The target is Universal stress protein, from Clostridia.

Target sequence: MITEKKEKILVLATAQRNALRLIDYGFSIALANDGELHILHIQKGNSVFDGRHTLKRLQELIDYGSRLGACIHVQCDMDVARCIGSFVEKEEITRVVMGESGQEENEKALSECDRILEVIPEEVRLHVVAREEVQLQRMIV

Starting binder sequence: SPEAEIEIGGFRVRIEAIDSEDEGEEIYELTLETDPLIIVQVPRSEVEEAIEVIVEMLERLRQ

The two are predicted to dock like this:
């Protein structure tokens, strides 16, 4: 008798320039493992509506994530890395998907990436998605 | 357990107060019972606005 643990894949959309690519990667992992896909966006601050482009970001995440069957989580916190670490433990996340350094929207997000790596439990698999490459297709169209 | 459940725009929404590590500020967890779920944590003062915004976004997707 073998009990298989359900995979829970978390995509960190926080401060990531191309969250849709990260969501695609997380979806592939979830599909391959018959797991749950989760998307987390944390707005730094004390309101989810504080960001200049917060509503656009939420709409994008809801549009795309829902079409792929993702549970979408939105929170605010002054300490983003701590918030992620707590979420991972509370929701029993088994795999985390995040962007490589340099995919962030601002310089403060770069230091948060280092802290995020420190707060993720050792038993959680970390998937770092490589930087987006420039495509010649955009030059022809 | 949920503190309240409402239905708005055809979506069932669970509303629960949750403990915050911060003193004094009440944070509410809104679970829109879509398939799959959309879960938003907001301060008490933003609960109604958050529900309206998210429900409007979801209504646009159904069209």
């Amino acid at each position: 008798m073998i009990t298989e643990k359900k995979e829970k894949i978390l995509v960190l959309a926080t401060a990531q320039r191309n969250a849709l690519r990260l969501i695609d990667y997380g979806f592939s992992i979830a599909l391959a493992n018959d797991g749950e896909l989760h998307i987390l966006h944390i707005q730094k601050g004390n309101s989810v509506f504080d960001g200049r482009h917060t509503l656009k970001r939420l709409q994008e995440l809801i549009d795309y994530g829902s079409r792929l069957g993702a549970c979408i989580h939105v929170q605010c916190d002054m300490d983003v890395a701590r918030c992620i670490g707590s979420f991972v433990e509370k929701e029993e996340i088994t795999r985390v998907v995040m962007g490589e350094s340099g995919q962030e929207e601002n310089e403060k997000a770069l230091s948060e990436c280092d802290r995020i790596l420190e707060v993720i439990p050792e038993e959680v698999r970390l998937h770092v998605v490589a930087r987006e490459e420039v495509q010649l297709q955009r030059m022809i169209v | 357990s949920p503190e309240a459940e409402i239905e708005i725009g055809g979506f069932r929404v669970r509303i629960e107060a949750i403990d915050s590590e911060d003193e004094g500020e009440e944070i509410y967890e809104l679970t829109l019972e879509t398939d799959p779920l959309i879960i938003v944590q907001v301060p008490r003062s933003e609960v109604e606005e958050a529900i309206e915004v998210i429900v409007e976004m979801l209504e646009r997707l159904r069209q």

All structures and binding effects here are computed rather than measured, so they may be mistaken.

## Trial 1: D22F

Is the D22F binder predicted to outperform the reference, meaning the best design so far? No, it is predicted to bind less well, so the starting design remains the reference.

In a binder loop, Asp22 has no steady target contact, whereas Phe22 rests against the target's Asp77. However, binder Glu46 loses its packing with target Phe49, and binder Ile54 parts from target Ile62. These losses may outweigh the new contact.

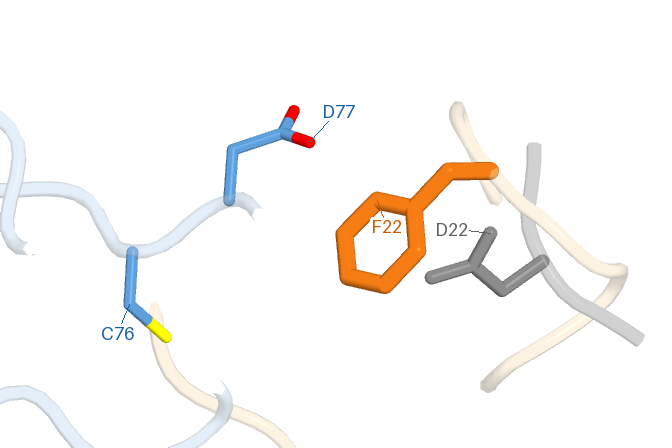
D22F beside target Cys76 and Asp77, with the old side chain gray, the new one orange and target residues blue. Only one of the repeated predictions is pictured each time, with dashes for its possible hydrogen bonds; the description keeps to bonds found in a majority of the models.

## Trial 2: I38Y/Q41Y

Suppose I38Y/Q41Y is introduced. Is binding predicted to drop? Yes, sharply.

In the reference, Ile38 on binder strand 4 nestles against the target's Ile62 and Ile72, while Gln41 in the following loop shares a backbone hydrogen bond with target Val74. The variant cannot be placed reliably on the target. Tyrosine may be too bulky at position 38, but neither substitution can be blamed alone.

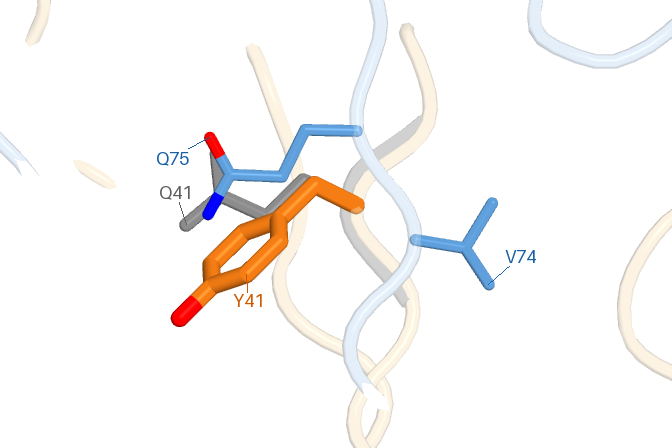
Q41Y near target Val74 and Gln75, with the variant laid onto the reference pose.

## Trial 3: L61A

Is L61A a gain-of-affinity substitution? No, predicted affinity is about the same, and the reference stands.

Leu61, on binder helix 1, lies against the target's Ile62 and Asp63. The shorter alanine only grazes target Gln59 and Asp63, and binder Glu46 loses its packing with target Phe49. Binder Met57 may compensate, since it gains contact with target Ile62 and a backbone hydrogen bond to Gln59.

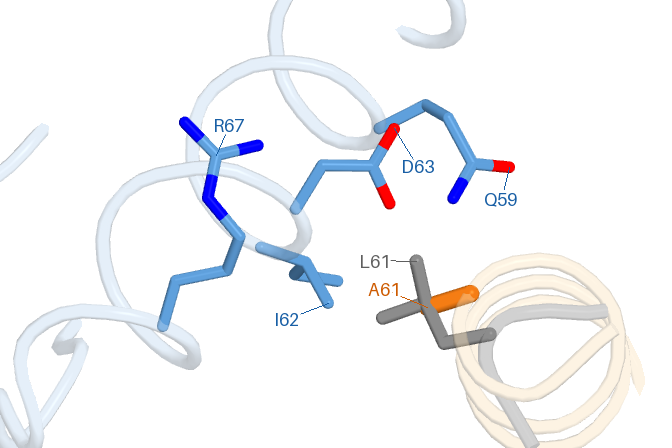
L61A with target Gln59, Ile62, Asp63 and Arg67.

## Trial 4: Q41D/E46D

Does Q41D/E46D hurt binding? Yes, binding is predicted to suffer.

Binder Asp41 keeps the backbone bond to target Val74 and adds a hydrogen bond to target Gln75. On binder helix 1, Asp46 still bonds to target Ser47 but lacks glutamate's packing against Ser47 and Phe49, plausibly because it is one carbon shorter. Binder Ile54 also leaves target Ile62, so the cause is uncertain.

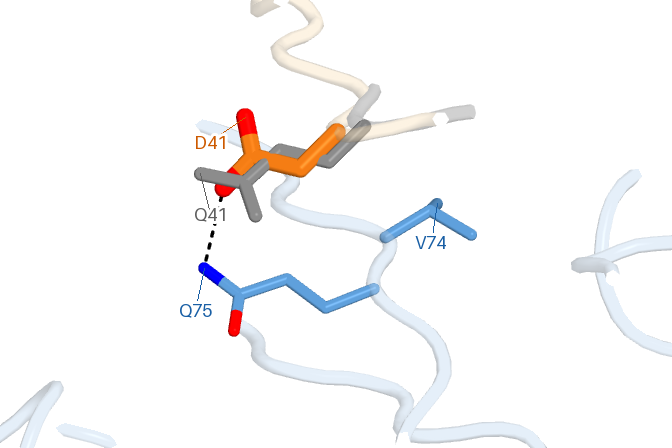
Q41D beside target Val74 and Gln75.

## Trial 5: E46I/E49Y

Is E46I/E49Y worth making? Probably not, as binding is predicted to fall.

Both positions on binder helix 1 still touch the target's Phe49, but isoleucine cannot reproduce the hydrogen bond from Glu46 to target Ser47. Binder Ile54 trades target Ile62 for Phe49, and contacts with target Val48 and Leu58 are lost. More hydrophobic side chains here seem to rearrange the packing without improving it.

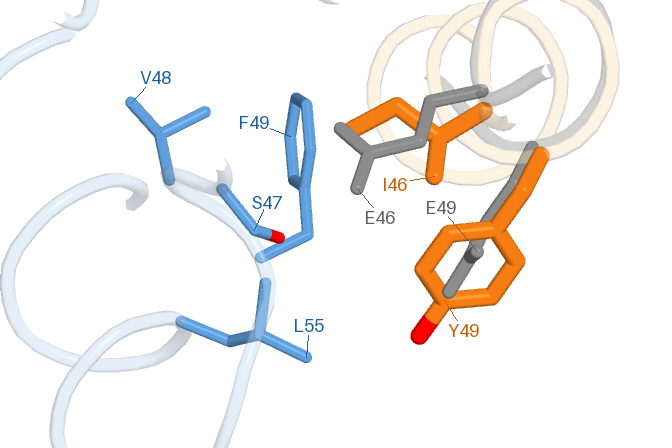
E46I/E49Y with target Ser47, Val48, Phe49 and Leu55.

## Trial 6: V40G/Q41E

Does V40G/Q41E make a better binder than the reference? No, a far poorer one is predicted.

Val40 on binder strand 4 sits against the target's Val74, to which binder Gln41 bonds through its backbone. No dependable bound structure emerges for the variant. Glycine removes a hydrophobic side chain and tends to loosen strands, a plausible cause, although the new charge may also matter.

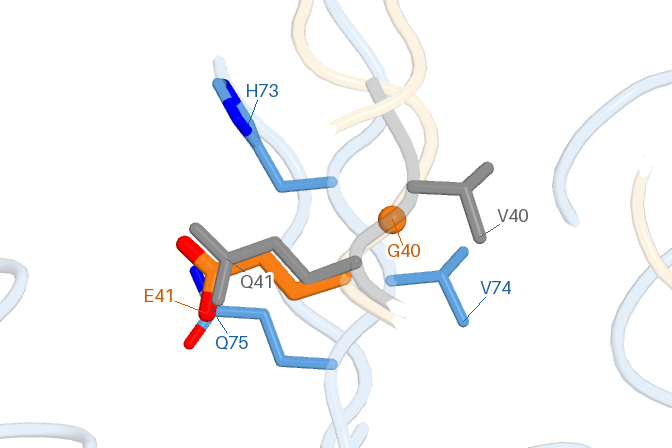
V40G/Q41E laid onto the reference pose, beside target His73, Val74 and Gln75.

## Trial 7: P36F/L37F

If P36F/L37F is introduced, is binding expected to drop? No, it is predicted to stay level, and the pair is not kept.

In this binder loop, Pro36 touches the target's Gly69, Ala70 and Cys71, whereas Phe36 reaches target Ile62, Ser66, Gly69 and Ile72. Binder Phe37 retains the backbone bond to Ile72 and adds contact with Cys71. Binder Ile54 loses target Ile62, so gains and losses may cancel.

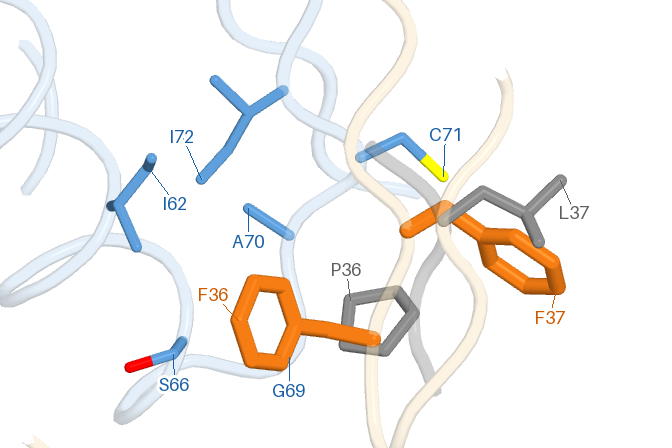
P36F/L37F with target Ile62, Ser66 and Gly69 through Ile72.

## Trial 8: L37P/L61A

Does L37P/L61A bring a gain in affinity? Yes, predicted affinity improves, and this becomes the reference.

Binder Pro37 keeps the backbone bond to the target's Ile72 and adds packing against Cys71. Binder Ala61 makes little contact, while Met57 again gains its links to target Gln59 and Ile62. Since L61A alone is neutral, L37P appears to make the difference. Phe37 also reaches Cys71 in a neutral variant, so proline's rigidity may be what counts.

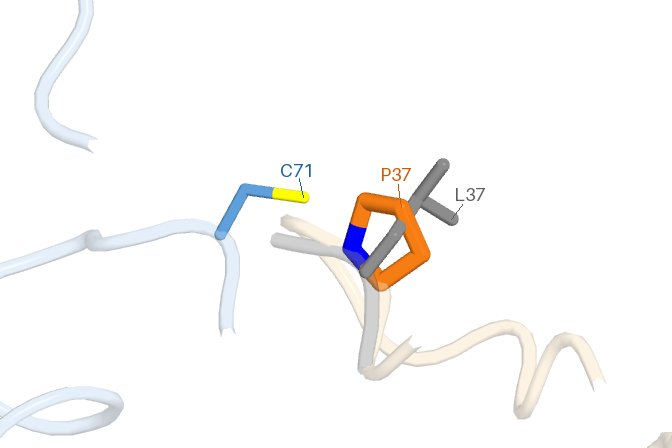
L37P beside target Cys71.

## Trial 9: I38R/R60E

Would I38R/R60E harm binding? Yes, the predicted loss is large.

In the reference, binder Ile38 meets the target's Ile62 and Ile72, and Arg60 on binder helix 1 hydrogen-bonds to target Gln59. The variant's placement is too uncertain to assign contacts. Putting a charge between hydrophobic side chains is probably costly, though reversing the charge at position 60 could contribute.

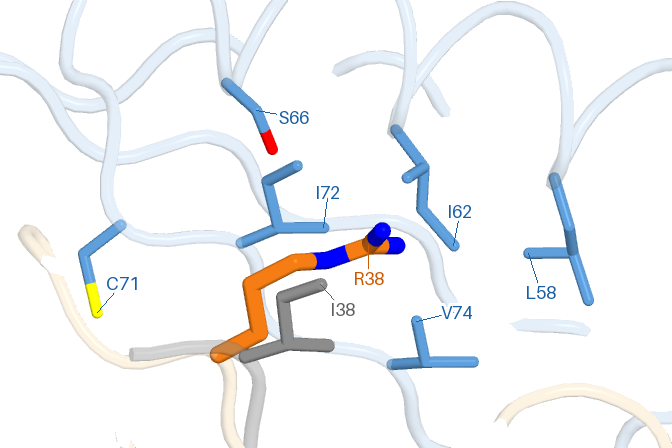
I38R laid onto the reference pose, among target residues including Leu58, Ile62, Ile72 and Val74.

## Trial 10: E21R/V42P

Is E21R/V42P worthwhile? Probably, yes. A gain in binding is predicted, and both substitutions enter the reference.

Binder loop position 21 has no steady target contact before or after. In another binder loop, Pro42 touches the target's Val48 as valine does, and binder Glu46 gains a hydrogen bond to the Val48 backbone. Proline may steady the approach to helix 1, although this trial does not isolate it.

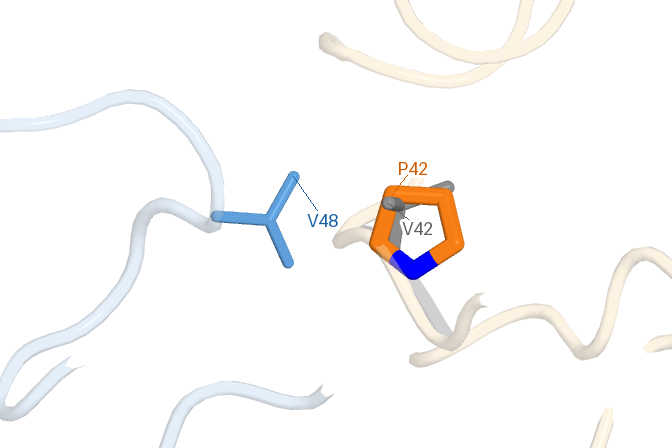
V42P beside target Val48.

## Trial 11: V40F/E46H

Is the V40F/E46H version a better binder than the reference? No, it is predicted to be much poorer.

Binder Val40 normally meets the target's Val74, while binder Glu46 bonds to target Ser47 and Val48. The variant yields no trustworthy binding arrangement. Phenylalanine could crowd the paired strands, histidine could fail to replace glutamate's hydrogen bonds, or both.

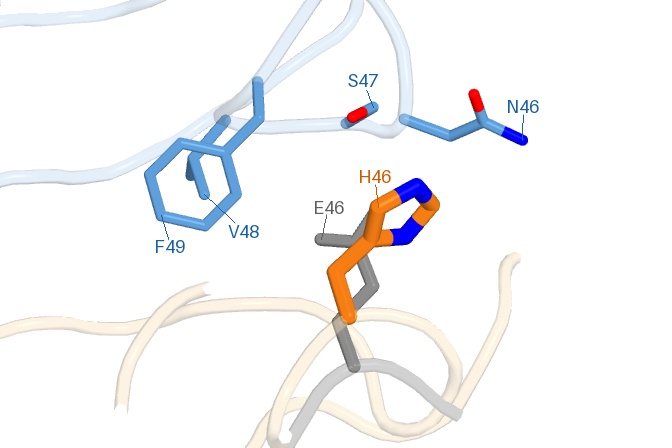
E46H with target Asn46, Ser47, Val48 and Phe49.

## Trial 12: L58E/R60L

Assume binder helix 1 receives L58E/R60L. Is binding predicted to drop? Yes, steeply.

Binder position 58 only brushes the target's Ile62 either way, while binder Leu60 loses arginine's hydrogen bond to target Gln59. Farther off, binder Pro37 loses its backbone bond to target Ile72, and binder Pro42 and Ile54 lose their packing. Such scattered losses suggest a shift in the binder, perhaps because Glu58 disturbs its fold.

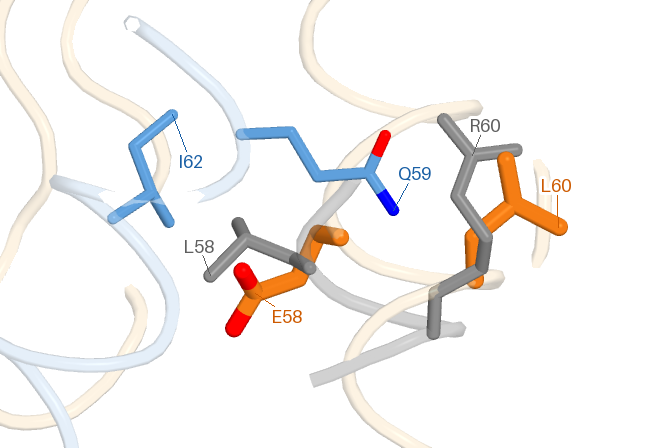
L58E/R60L with target Gln59 and Ile62.

## Trial 13: E46S/A50L

Does E46S/A50L raise affinity? No, computed affinity is greatly reduced.

In the reference, both residues of binder helix 1 lie against the target's Phe49, and Glu46 also bonds to target Ser47 and Val48. The variant's contacts cannot be modelled with confidence. Serine may be too short to reach this target loop, and leucine too large for alanine's space.

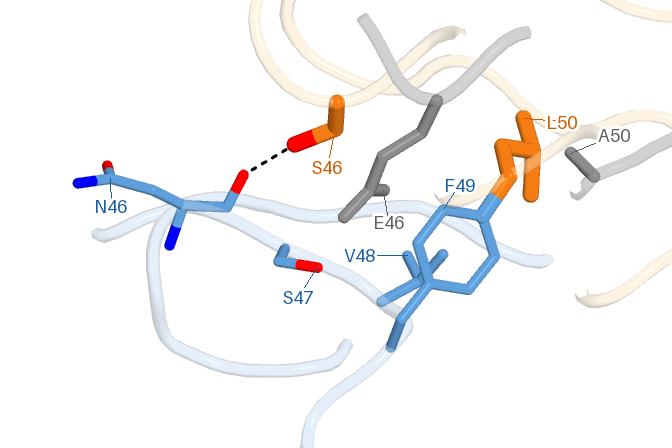
E46S/A50L beside target Asn46 through Phe49.

## Trial 14: R21E/V53T

Does R21E/V53T weaken binding? No, it is predicted to be essentially neutral, and the reference is unchanged.

Binder position 21 still lacks a steady target contact. On binder helix 1, Thr53 touches the target's Phe49 as the similarly shaped valine does. Unless the two effects cancel, the charge at position 21 matters little, which points to Pro42 for the gain in trial 10.

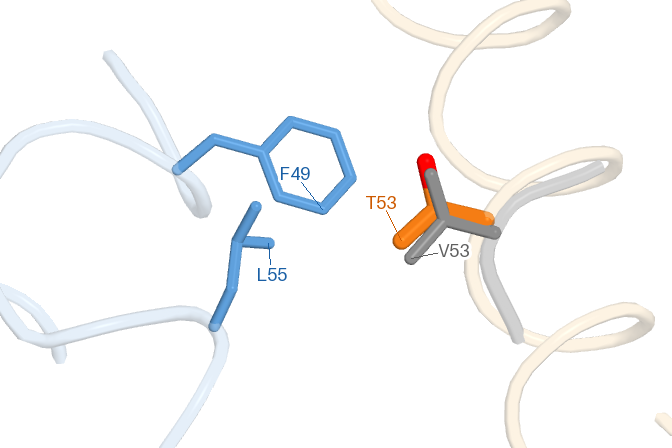
V53T with target Phe49 and Leu55.

## Trial 15: E25L

Is E25L worth adding? Not for binding, as no real change is expected, and it is not carried forward.

In a binder loop, Glu25 has no lasting target contact, whereas Leu25 reaches the target's Asn46. A hydrophobic side chain probably gains little from touching such a polar partner.

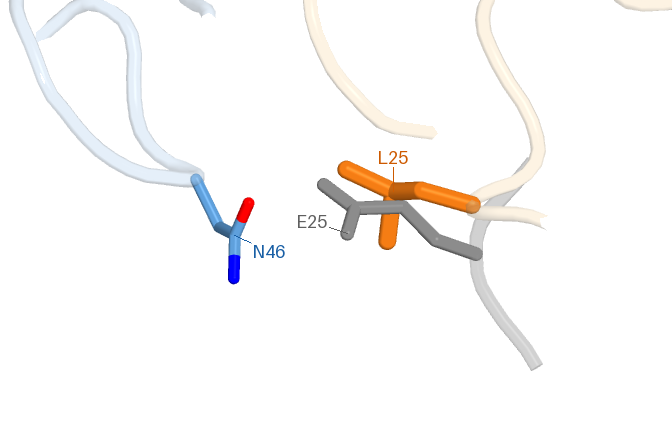
E25L beside target Asn46.

## Trial 16: E29Q/V40A

Does E29Q/V40A improve on the reference? No, it is modelled as a poorer binder.

On binder strand 3, Gln29 gives up only a faint contact with the target's Lys90. Binder Ala40 scarcely reaches target Val74, valine's packing partner, and binder Ile54 loses target Ile62. Thinner hydrophobic packing seems the likelier cause, though the substitutions are not separated.

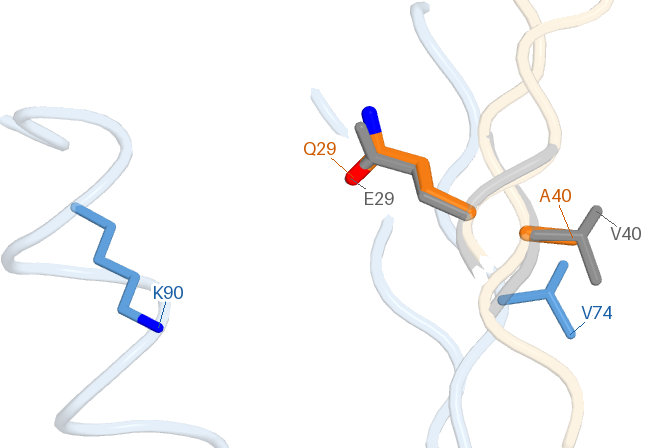
E29Q/V40A with target Val74 and Lys90.

## Trial 17: I38V

With I38V in place, is binding predicted to drop? No, it is predicted to rise, and the variant becomes the reference.

On binder strand 4, valine keeps isoleucine's contact with the target's Ile72 but gives up target Ile62. The contacts alone do not explain the gain. Valine is still hydrophobic and well suited to a strand, and its smaller size may allow an easier fit.

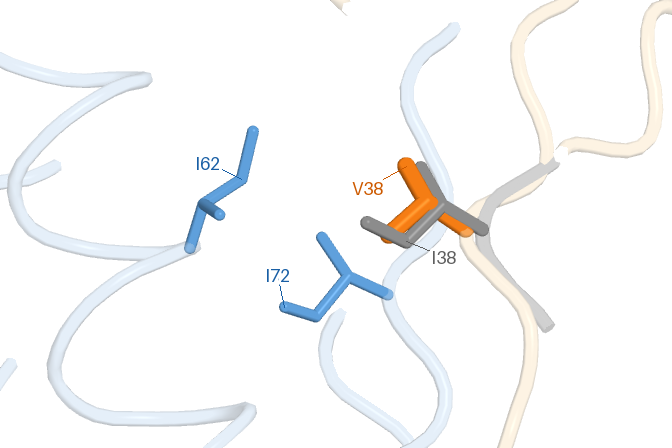
I38V with target Ile62 and Ile72.

## Trial 18: V40A/E49V

Is V40A/E49V a gain-of-affinity pair? No, it reduces predicted affinity.

Binder Val49 keeps glutamate's contact with the target's Phe49, but binder Ala40 again hardly reaches target Val74. Binder Leu58 replaces Ile54 against target Ile62. Both variants containing V40A fare worse, which casts suspicion on it, although it is never tested alone.

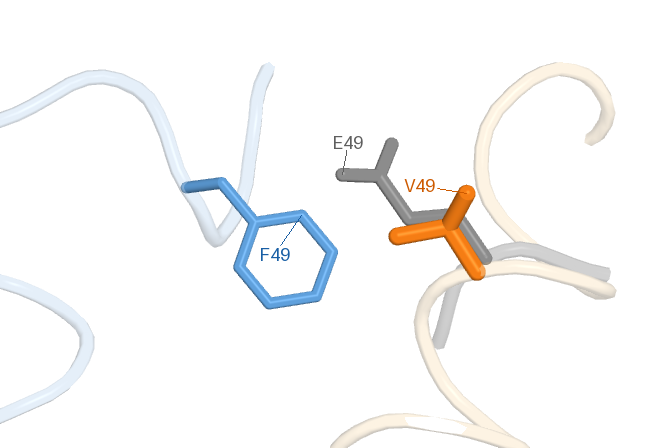
E49V beside target Phe49.

## What the predictions favor

The best design overall comes from trial 17. It carries E21R/L37P/I38V/V42P/L61A, has a confidently modelled interface and is predicted to bind far better than the starting design.

Final binder sequence: SPEAEIEIGGFRVRIEAIDSRDEGEEIYELTLETDPPVIVQPPRSEVEEAIEVIVEMLERARQ

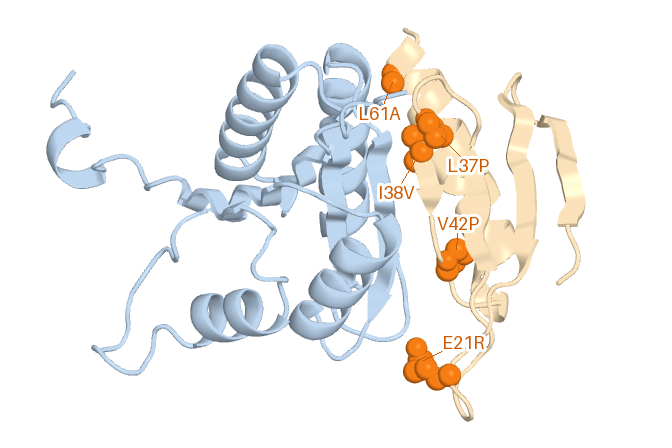
The final complex, with the target pale blue, the binder pale orange and side chains that differ from the start as orange spheres.

The predictions favor a binder that pairs with the target's strand at Ile72 and Val74, through backbone hydrogen bonds from binder positions 37, 39 and 41. Modest, branched hydrophobic side chains suit this stretch, with valine the best tried at both 38 and 40. Prolines at 37 and 42 appear helpful in the flanking loops, where they meet target Cys71 and Val48.

On binder helix 1, the favored residue at 46 is glutamate, which reaches target Ser47 and the Val48 backbone. Binder Glu49, the small Ala50 and Val53 surround target Phe49. Binder Ile54 and Met57 supply hydrophobic cover for target Ile62, with Met57 also reaching target Leu55, Leu58 and Gln59. Binder Arg60 lies against that same Gln59, and alanine suffices at 61.

The cautions come mostly from paired substitutions, so they are tentative. The predictions disfavor aromatic or charged residues at binder position 38, shrinking or enlarging Val40, replacing Glu46, and changing Leu58 and Arg60 together. Extra hydrophobic contacts from binder loop positions 22, 25 and 36 bring no predicted benefit.